Target, the DUF2203 domain-containing protein from Caldivirga: MGRRRRRRTFTVDEANTVINEIRPILGGLMEAYRSGNLATIHEQSMWLIKLSRRLGFMINTRLGIVHFPTLYRGSYRVVLCYRYGEPRVMYWHWIDSHIRMRIRDVKLFGPSGGIKNEEAS

Starting nanobody (VHH), numbered sequentially along the chain: EVQLVESGGGVVQPGGSLRLSCAASGSTISTLDLYWYRQAAGIERELIATIMVGRSPRYVDSVKGRFTISRDNSENTMYLQMNSLRAEDTGLYYCAAVEYLPLLQELYWGQGTLVTVSS

A model of the two together, with the target as the first chain:
């Protein structure tokens, strides 16, 4: 009903714009975890967490994993998925699954969920 | 939902000791990354110690050797043992926890406990 109005949805392009912005910070954070630099871990994690809340994406700062809510074929139960080290957002999965699916058509993800009646086949 | 409640703050003389507690509810503390922060007047909140899942405790240089972070899974409580306290340790001490959910992490804060080191 109205509860899902609070969650933003992302297209693949929007998700990649965010990833391009945060990738250097993610890189610095991953190095800080390896070296034990607590000041950098704090600064970069807090910045990323604040950004994630403002823009509506989800992040695991320890593992460098970023999820973007999206709409796919009428379902909000899907996320776009990025793991640090990947060149761009290339995967999606159901919110209750750990099995990542390759994005085959970017137009299927976003505000409309790519919903089209199946006349194109 | 994780809730954190600090306790153990108070007034202590320089060179003294305090033990802070952070009682957690809503999740099992052994699955959380745990943090102590402090905030002196006019200064941004500072991370001072952490105990992350599967990792050894870590400390900033200013407290290393004087402060010890630990957890007691049976009481679902994290502790900060503070020894050899100095005036510059005065501040509001917060515990924080990161819960890792399937898609995201959530950051939780306690309300803080005041530590005053004065003669």

All structures and binding effects below were computed, and none was tested by experiment.

## Step 1: Y59F

Y59, in the binder's CDR2, only grazed target L38. Y59F was a predicted gain for binding, and the variant became the working design. F59 was just as peripheral, but hydrogen bonds appeared elsewhere, from the backbone of binder V53 to target R62 and from binder R55 to the backbone of target Y33. Removing the hydroxyl may have helped indirectly, by letting CDR2 settle differently.

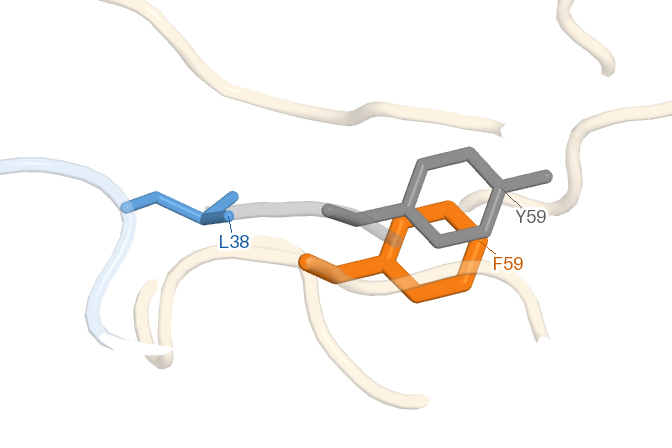
Y59F beside target L38, with the old side chain in gray, the new one in orange and the target in blue. These views use one predicted model apiece and draw its polar contacts as dashes; the text counts only contacts that most of the models share.

## Step 2: Q105K

Q105 in CDR3 lay against target I49, N60 and T61. It hydrogen-bonded to the side chain and backbone of T61, and its own backbone paired with that of target I59. Our model suggested that Q105K severely hindered recognition of the target, and the mutation was dropped. The variant could not be placed reliably, so its contacts were unknown. A positive charge may have been costly in this closely packed spot near target R62.

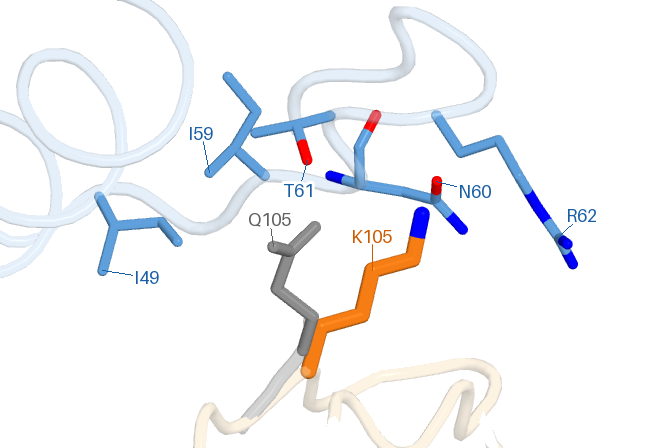
Q105K, overlaid on the earlier design's pose, with target I49, I59, N60, T61 and R62.

## Step 3: M52F

M52 in CDR2 rested on target Y33 and I41. For the M52F variant, we expected much stronger binding than the working design's, and it was carried forward. F52 kept the contact with target Y33 and exchanged I41 for R62, while binder R55 lost its hydrogen bond to the Y33 backbone. A broad, nonpolar ring probably suited these neighbors, since it can lie against both a tyrosine and the flat end of an arginine.

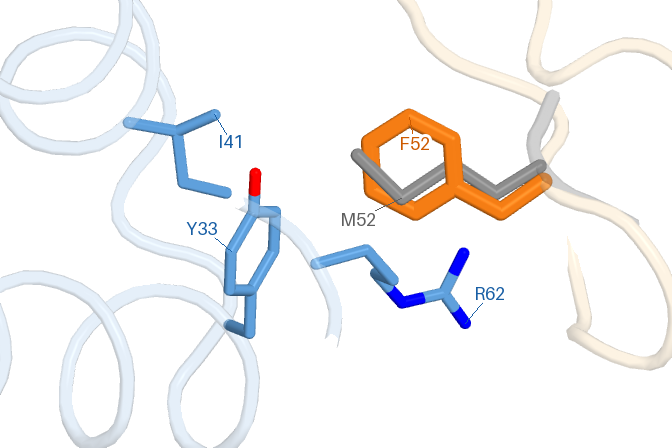
M52F with target Y33, I41 and R62.

## Step 4: F59Y

This mutation returned the hydroxyl to binder F59, which sat at the fringe of target L38. Compared with the working design, F59Y produced roughly equivalent predicted binding, so F59 stayed. The tyrosine made the same glancing contact. Whatever favored phenylalanine in step 1 apparently mattered less once F52 was present.

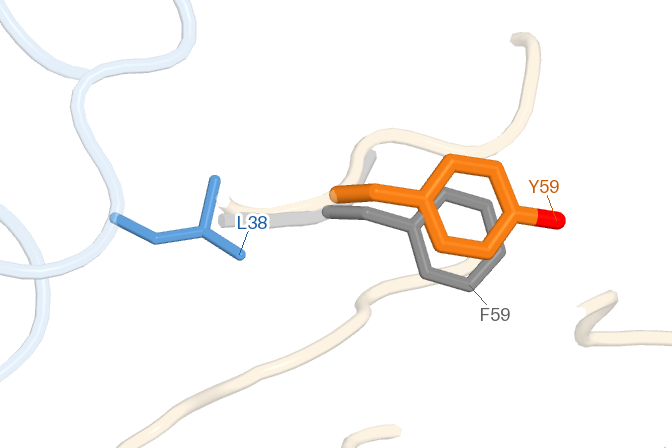
F59Y next to target L38.

## Step 5: Y100R and Q105M

Both mutations fell in CDR3. Y100 had leaned on target N60 and R62, and Q105 on target N60 and T61, with hydrogen bonds to the latter. Under Y100R and Q105M, modeled binding was far worse, and neither was kept.

R100 hardly reached the tyrosine's former partners, and M105 met target I59 and N60 without bonding to T61. The binder also shifted, costing its L103 the contacts with target H67 and V79, including the backbone hydrogen bond to H67. An arginine near target R62 may have been repelled, but the two mutations' effects could not be separated.

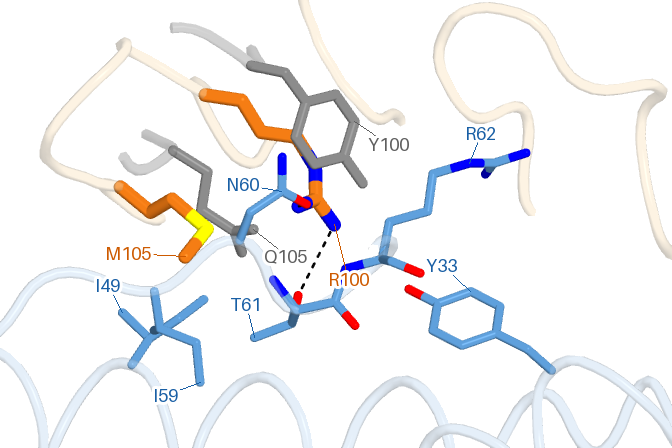
Y100R and Q105M with target Y33, I49, I59, N60, T61 and R62.

## Step 6: R58S

R58 in CDR2 hydrogen-bonded to the target backbone at Y33 and R34 and lay over target G36. R58S was predicted to be about binding-neutral, and the working design kept its arginine. Serine gave up those contacts and merely brushed target L38. The arginine's bonds may have been worth little on balance, as often happens where water can take their place.

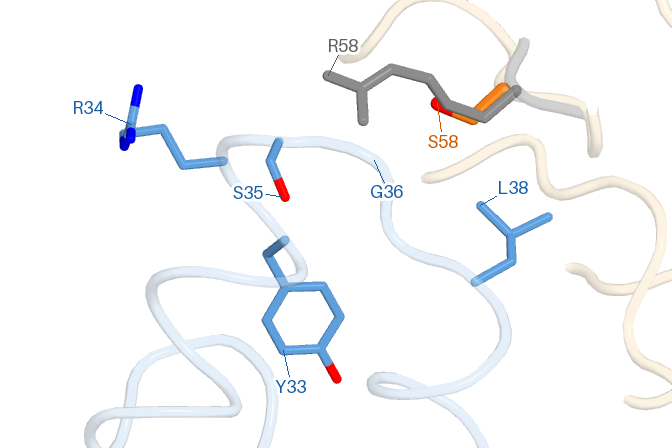
R58S with target Y33, R34, S35, G36 and L38.

## Step 7: I29F and L104G

I29 in CDR1 had no consistent contact with the target, while L104 in CDR3 rested on target M58. Our model suggested that I29F and L104G together greatly enhanced recognition, and both entered the working design.

F29 likewise found no lasting partner, and G104 only skimmed target M58, I59 and N60, so the contacts did not explain the gain. Glycine might have eased the fit of CDR3 along that strand, or phenylalanine might have steadied CDR1. Neither mutation was tried alone.

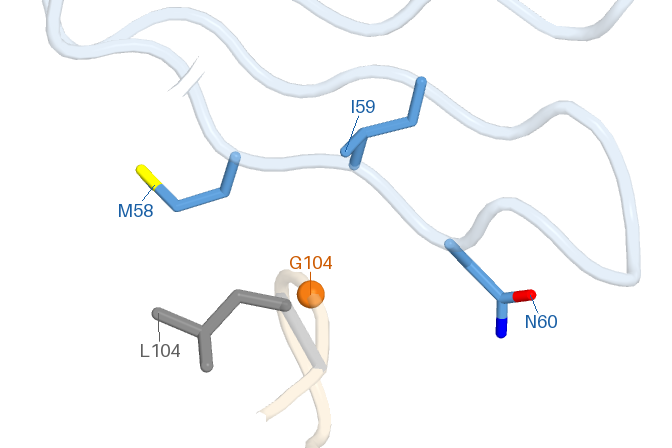
L104G with target M58, I59 and N60.

## Step 8: R55F

R55 in CDR2 held its positive charge close to that of target R62. For the R55F variant, we expected binding on par with the working design's, and it was not adopted. F55 packed against target R62, replacing the like-charge pairing with a ring contact. That this brought no clear benefit suggested that the repulsion had been mild.

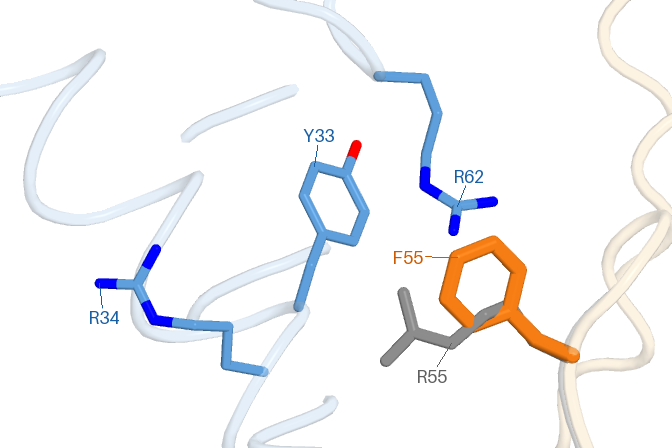
R55F with target Y33, R34 and R62.

## Step 9: R55Q and L103V

This step changed binder R55, beside target R62, together with L103 in CDR3. The leucine nestled among target M58, H67, V79 and I95 and made a backbone hydrogen bond to H67. Compared with the working design, R55Q and L103V produced similar computed binding, and both were set aside.

The uncharged Q55 scarcely met target R62. V103 reached the same patch as leucine but lacked the bond to target H67, and the backbone pairing of binder Q105 with target I59 also disappeared. The patch seemed to accept a smaller aliphatic residue, although the two mutations could have offset each other.

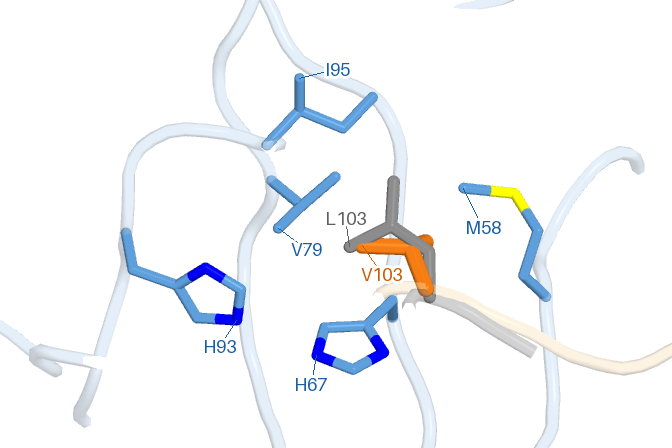
L103V with target M58, H67, V79, H93 and I95.

## Step 10: D33S

D33 in CDR1 formed a salt bridge with target R62. Under D33S, predicted binding was worse, so the aspartate remained. Serine had no stable contact with the target, and binder R58 lost its hydrogen bonds to the backbone of target R34 and S35. The missing salt bridge was the likelier cause, since replacing R58 had made little difference in step 6.

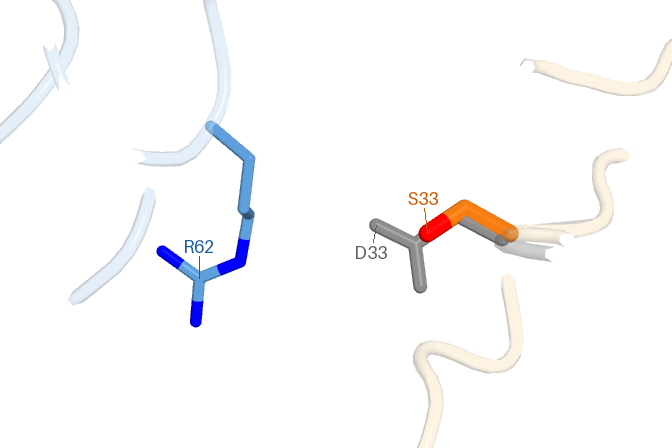
D33S with target R62.

## Step 11: L107V

L107 in CDR3 sat against M46 on a target helix. L107V was essentially binding-neutral in the model and was not carried forward. The shorter valine left target M46 and made only faint contact with I49 and R53, while binder F52 came away from target R62. Neither lost contact appeared to be essential.

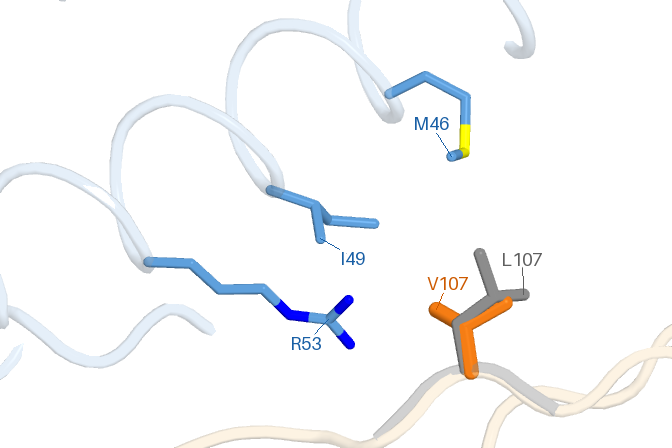
L107V with target M46, I49 and R53.

## Step 12: L103I and Q105L

In CDR3, L103 occupied the target patch of M58, H67, V79 and I95. Binder Q105 ran along target I59, N60 and T61, hydrogen-bonding to I59 and T61. Our model suggested that L103I with Q105L did not appreciably affect recognition, and the working design stood.

I103 covered the same patch without the backbone bond to target H67. L105 lost the glutamine's hydrogen bonds but packed against target I49 and T61. Binder Y100 gained a hydrogen bond to target T61, and binder F52 lost contact with target R62. Nonpolar packing and the new bond may have compensated. In this pairing, at least, the glutamine was replaceable, which pointed to lysine's charge as the trouble in step 2.

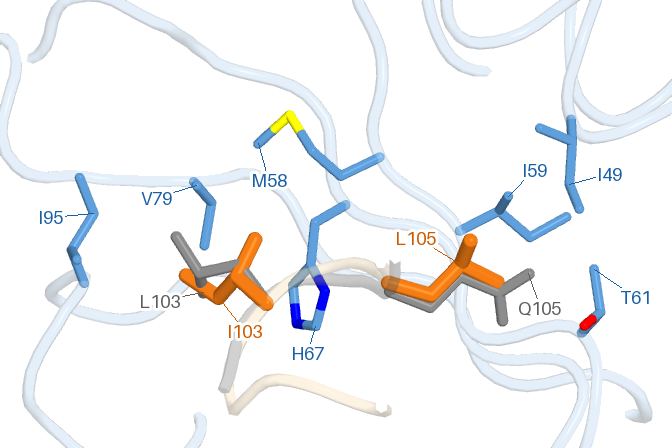
L103I and Q105L with target I49, M58, I59, T61, H67, V79 and I95.

## Step 13: R55Q

Here binder R55, near the like charge of target R62, was the only residue mutated. For the R55Q variant, we expected about the same binding as the working design's, and R55 was retained. Glutamine touched target R62 only lightly, and binder R58 traded a hydrogen bond to the target backbone at S35 for one at Y33. The charge at position 55 again seemed to matter little.

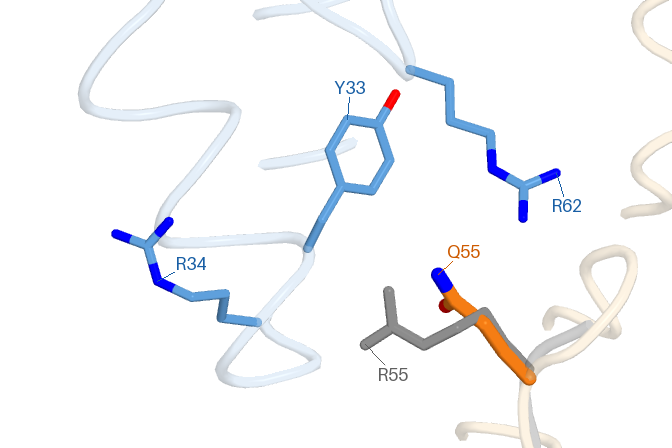
R55Q with target Y33, R34 and R62.

## Step 14: F52H

F52 in CDR2 lay against target Y33 and R62. Compared with the working design, F52H produced much looser predicted binding and was rejected. Histidine lost target Y33 and only grazed R62.

Other contacts rearranged as well. Binder T50 left target L38, and binder R58 moved onto L38, giving up its bonds to the backbone of target R34 and S35. Binder Y35 met target M46, and binder Y100 hydrogen-bonded to target R62. Histidine's smaller, more polar ring probably could not supply the nonpolar surface that methionine and phenylalanine had both offered target Y33.

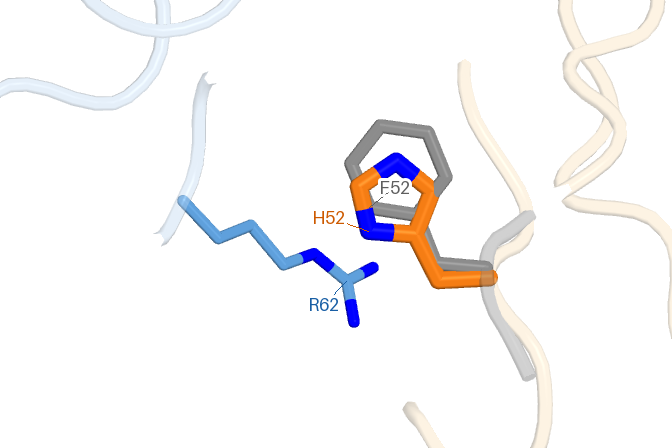
F52H with target R62, the old binder overlaid on the new pose.

## Step 15: T50L

T50 in CDR2 was in contact with target L38. Under T50L, modeled binding was largely unaffected, and threonine stayed. Leucine met the same residue, while binder R58 switched a hydrogen bond from the backbone of target R34 to that of Y33 and left G36. With binder L47 and V60 already against target L38, extra nonpolar bulk may have had little to add.

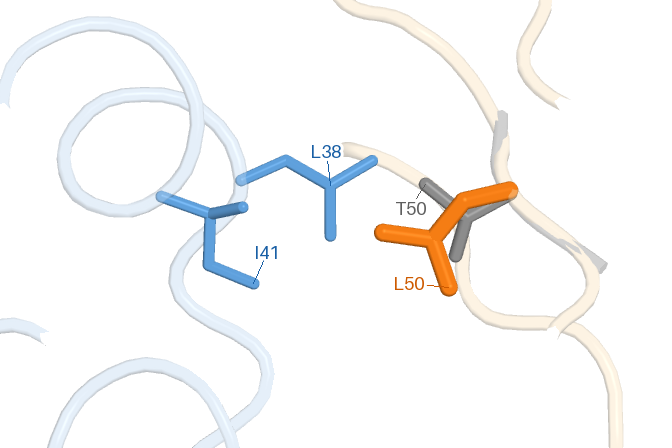
T50L with target L38 and I41.

## Step 16: R55K

This mutation put a different basic residue in place of binder R55, next to target R62. R55K was close to binding-neutral by prediction and was not taken up. Lysine left the two positive charges near each other. As phenylalanine and glutamine had fared similarly, the position probably contributed little either way.

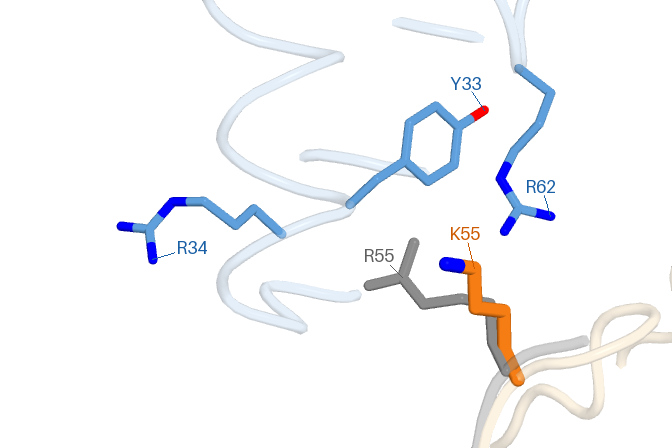
R55K with target Y33, R34 and R62.

## What the predictions favored

The best design overall was the working design from step 7. It carried I29F, M52F, Y59F and L104G and was predicted to bind far better than the start.

Final sequence: EVQLVESGGGVVQPGGSLRLSCAASGSTFSTLDLYWYRQAAGIERELIATIFVGRSPRFVDSVKGRFTISRDNSENTMYLQMNSLRAEDTGLYYCAAVEYLPLGQELYWGQGTLVTVSS

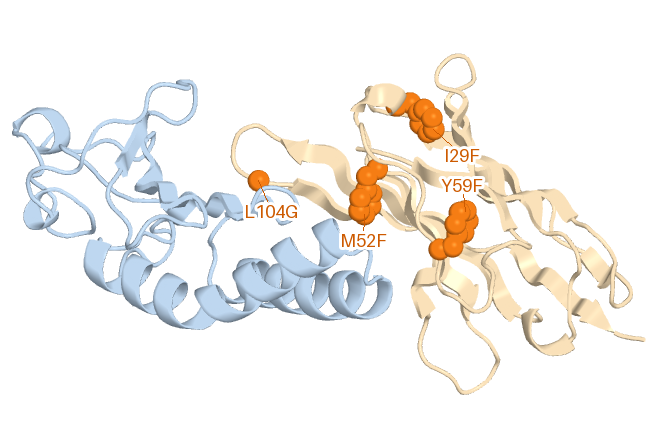
The final complex, with the target in pale blue, the binder in pale orange and the side chains that differ from the start as orange spheres.

Around target Y33 and R62, the predictions favored a large nonpolar ring at binder position 52 and an acidic residue at binder position 33 to pair with the arginine. In CDR3, they favored an aliphatic residue at 103 against target M58, H67, V79 and I95, and glutamine at 105 along target I59 to T61, with leucine tolerated there alongside L103I. Binder Y100 covered target N60 and R62, though it was never mutated alone. F29 and G104 were favored as a pair.

The binder's framework supplied Y37, which hydrogen-bonded to target H42, and the nonpolar L47 and V60 around target L38, none of which was varied. Binder positions 50, 55, 58 and 107 tolerated the mutations tried, as did 59 once F52 was present.

The changes to avoid, according to the predictions, were histidine at 52, loss of the negative charge at 33, lysine at 105, and the combination of arginine at 100 with methionine at 105.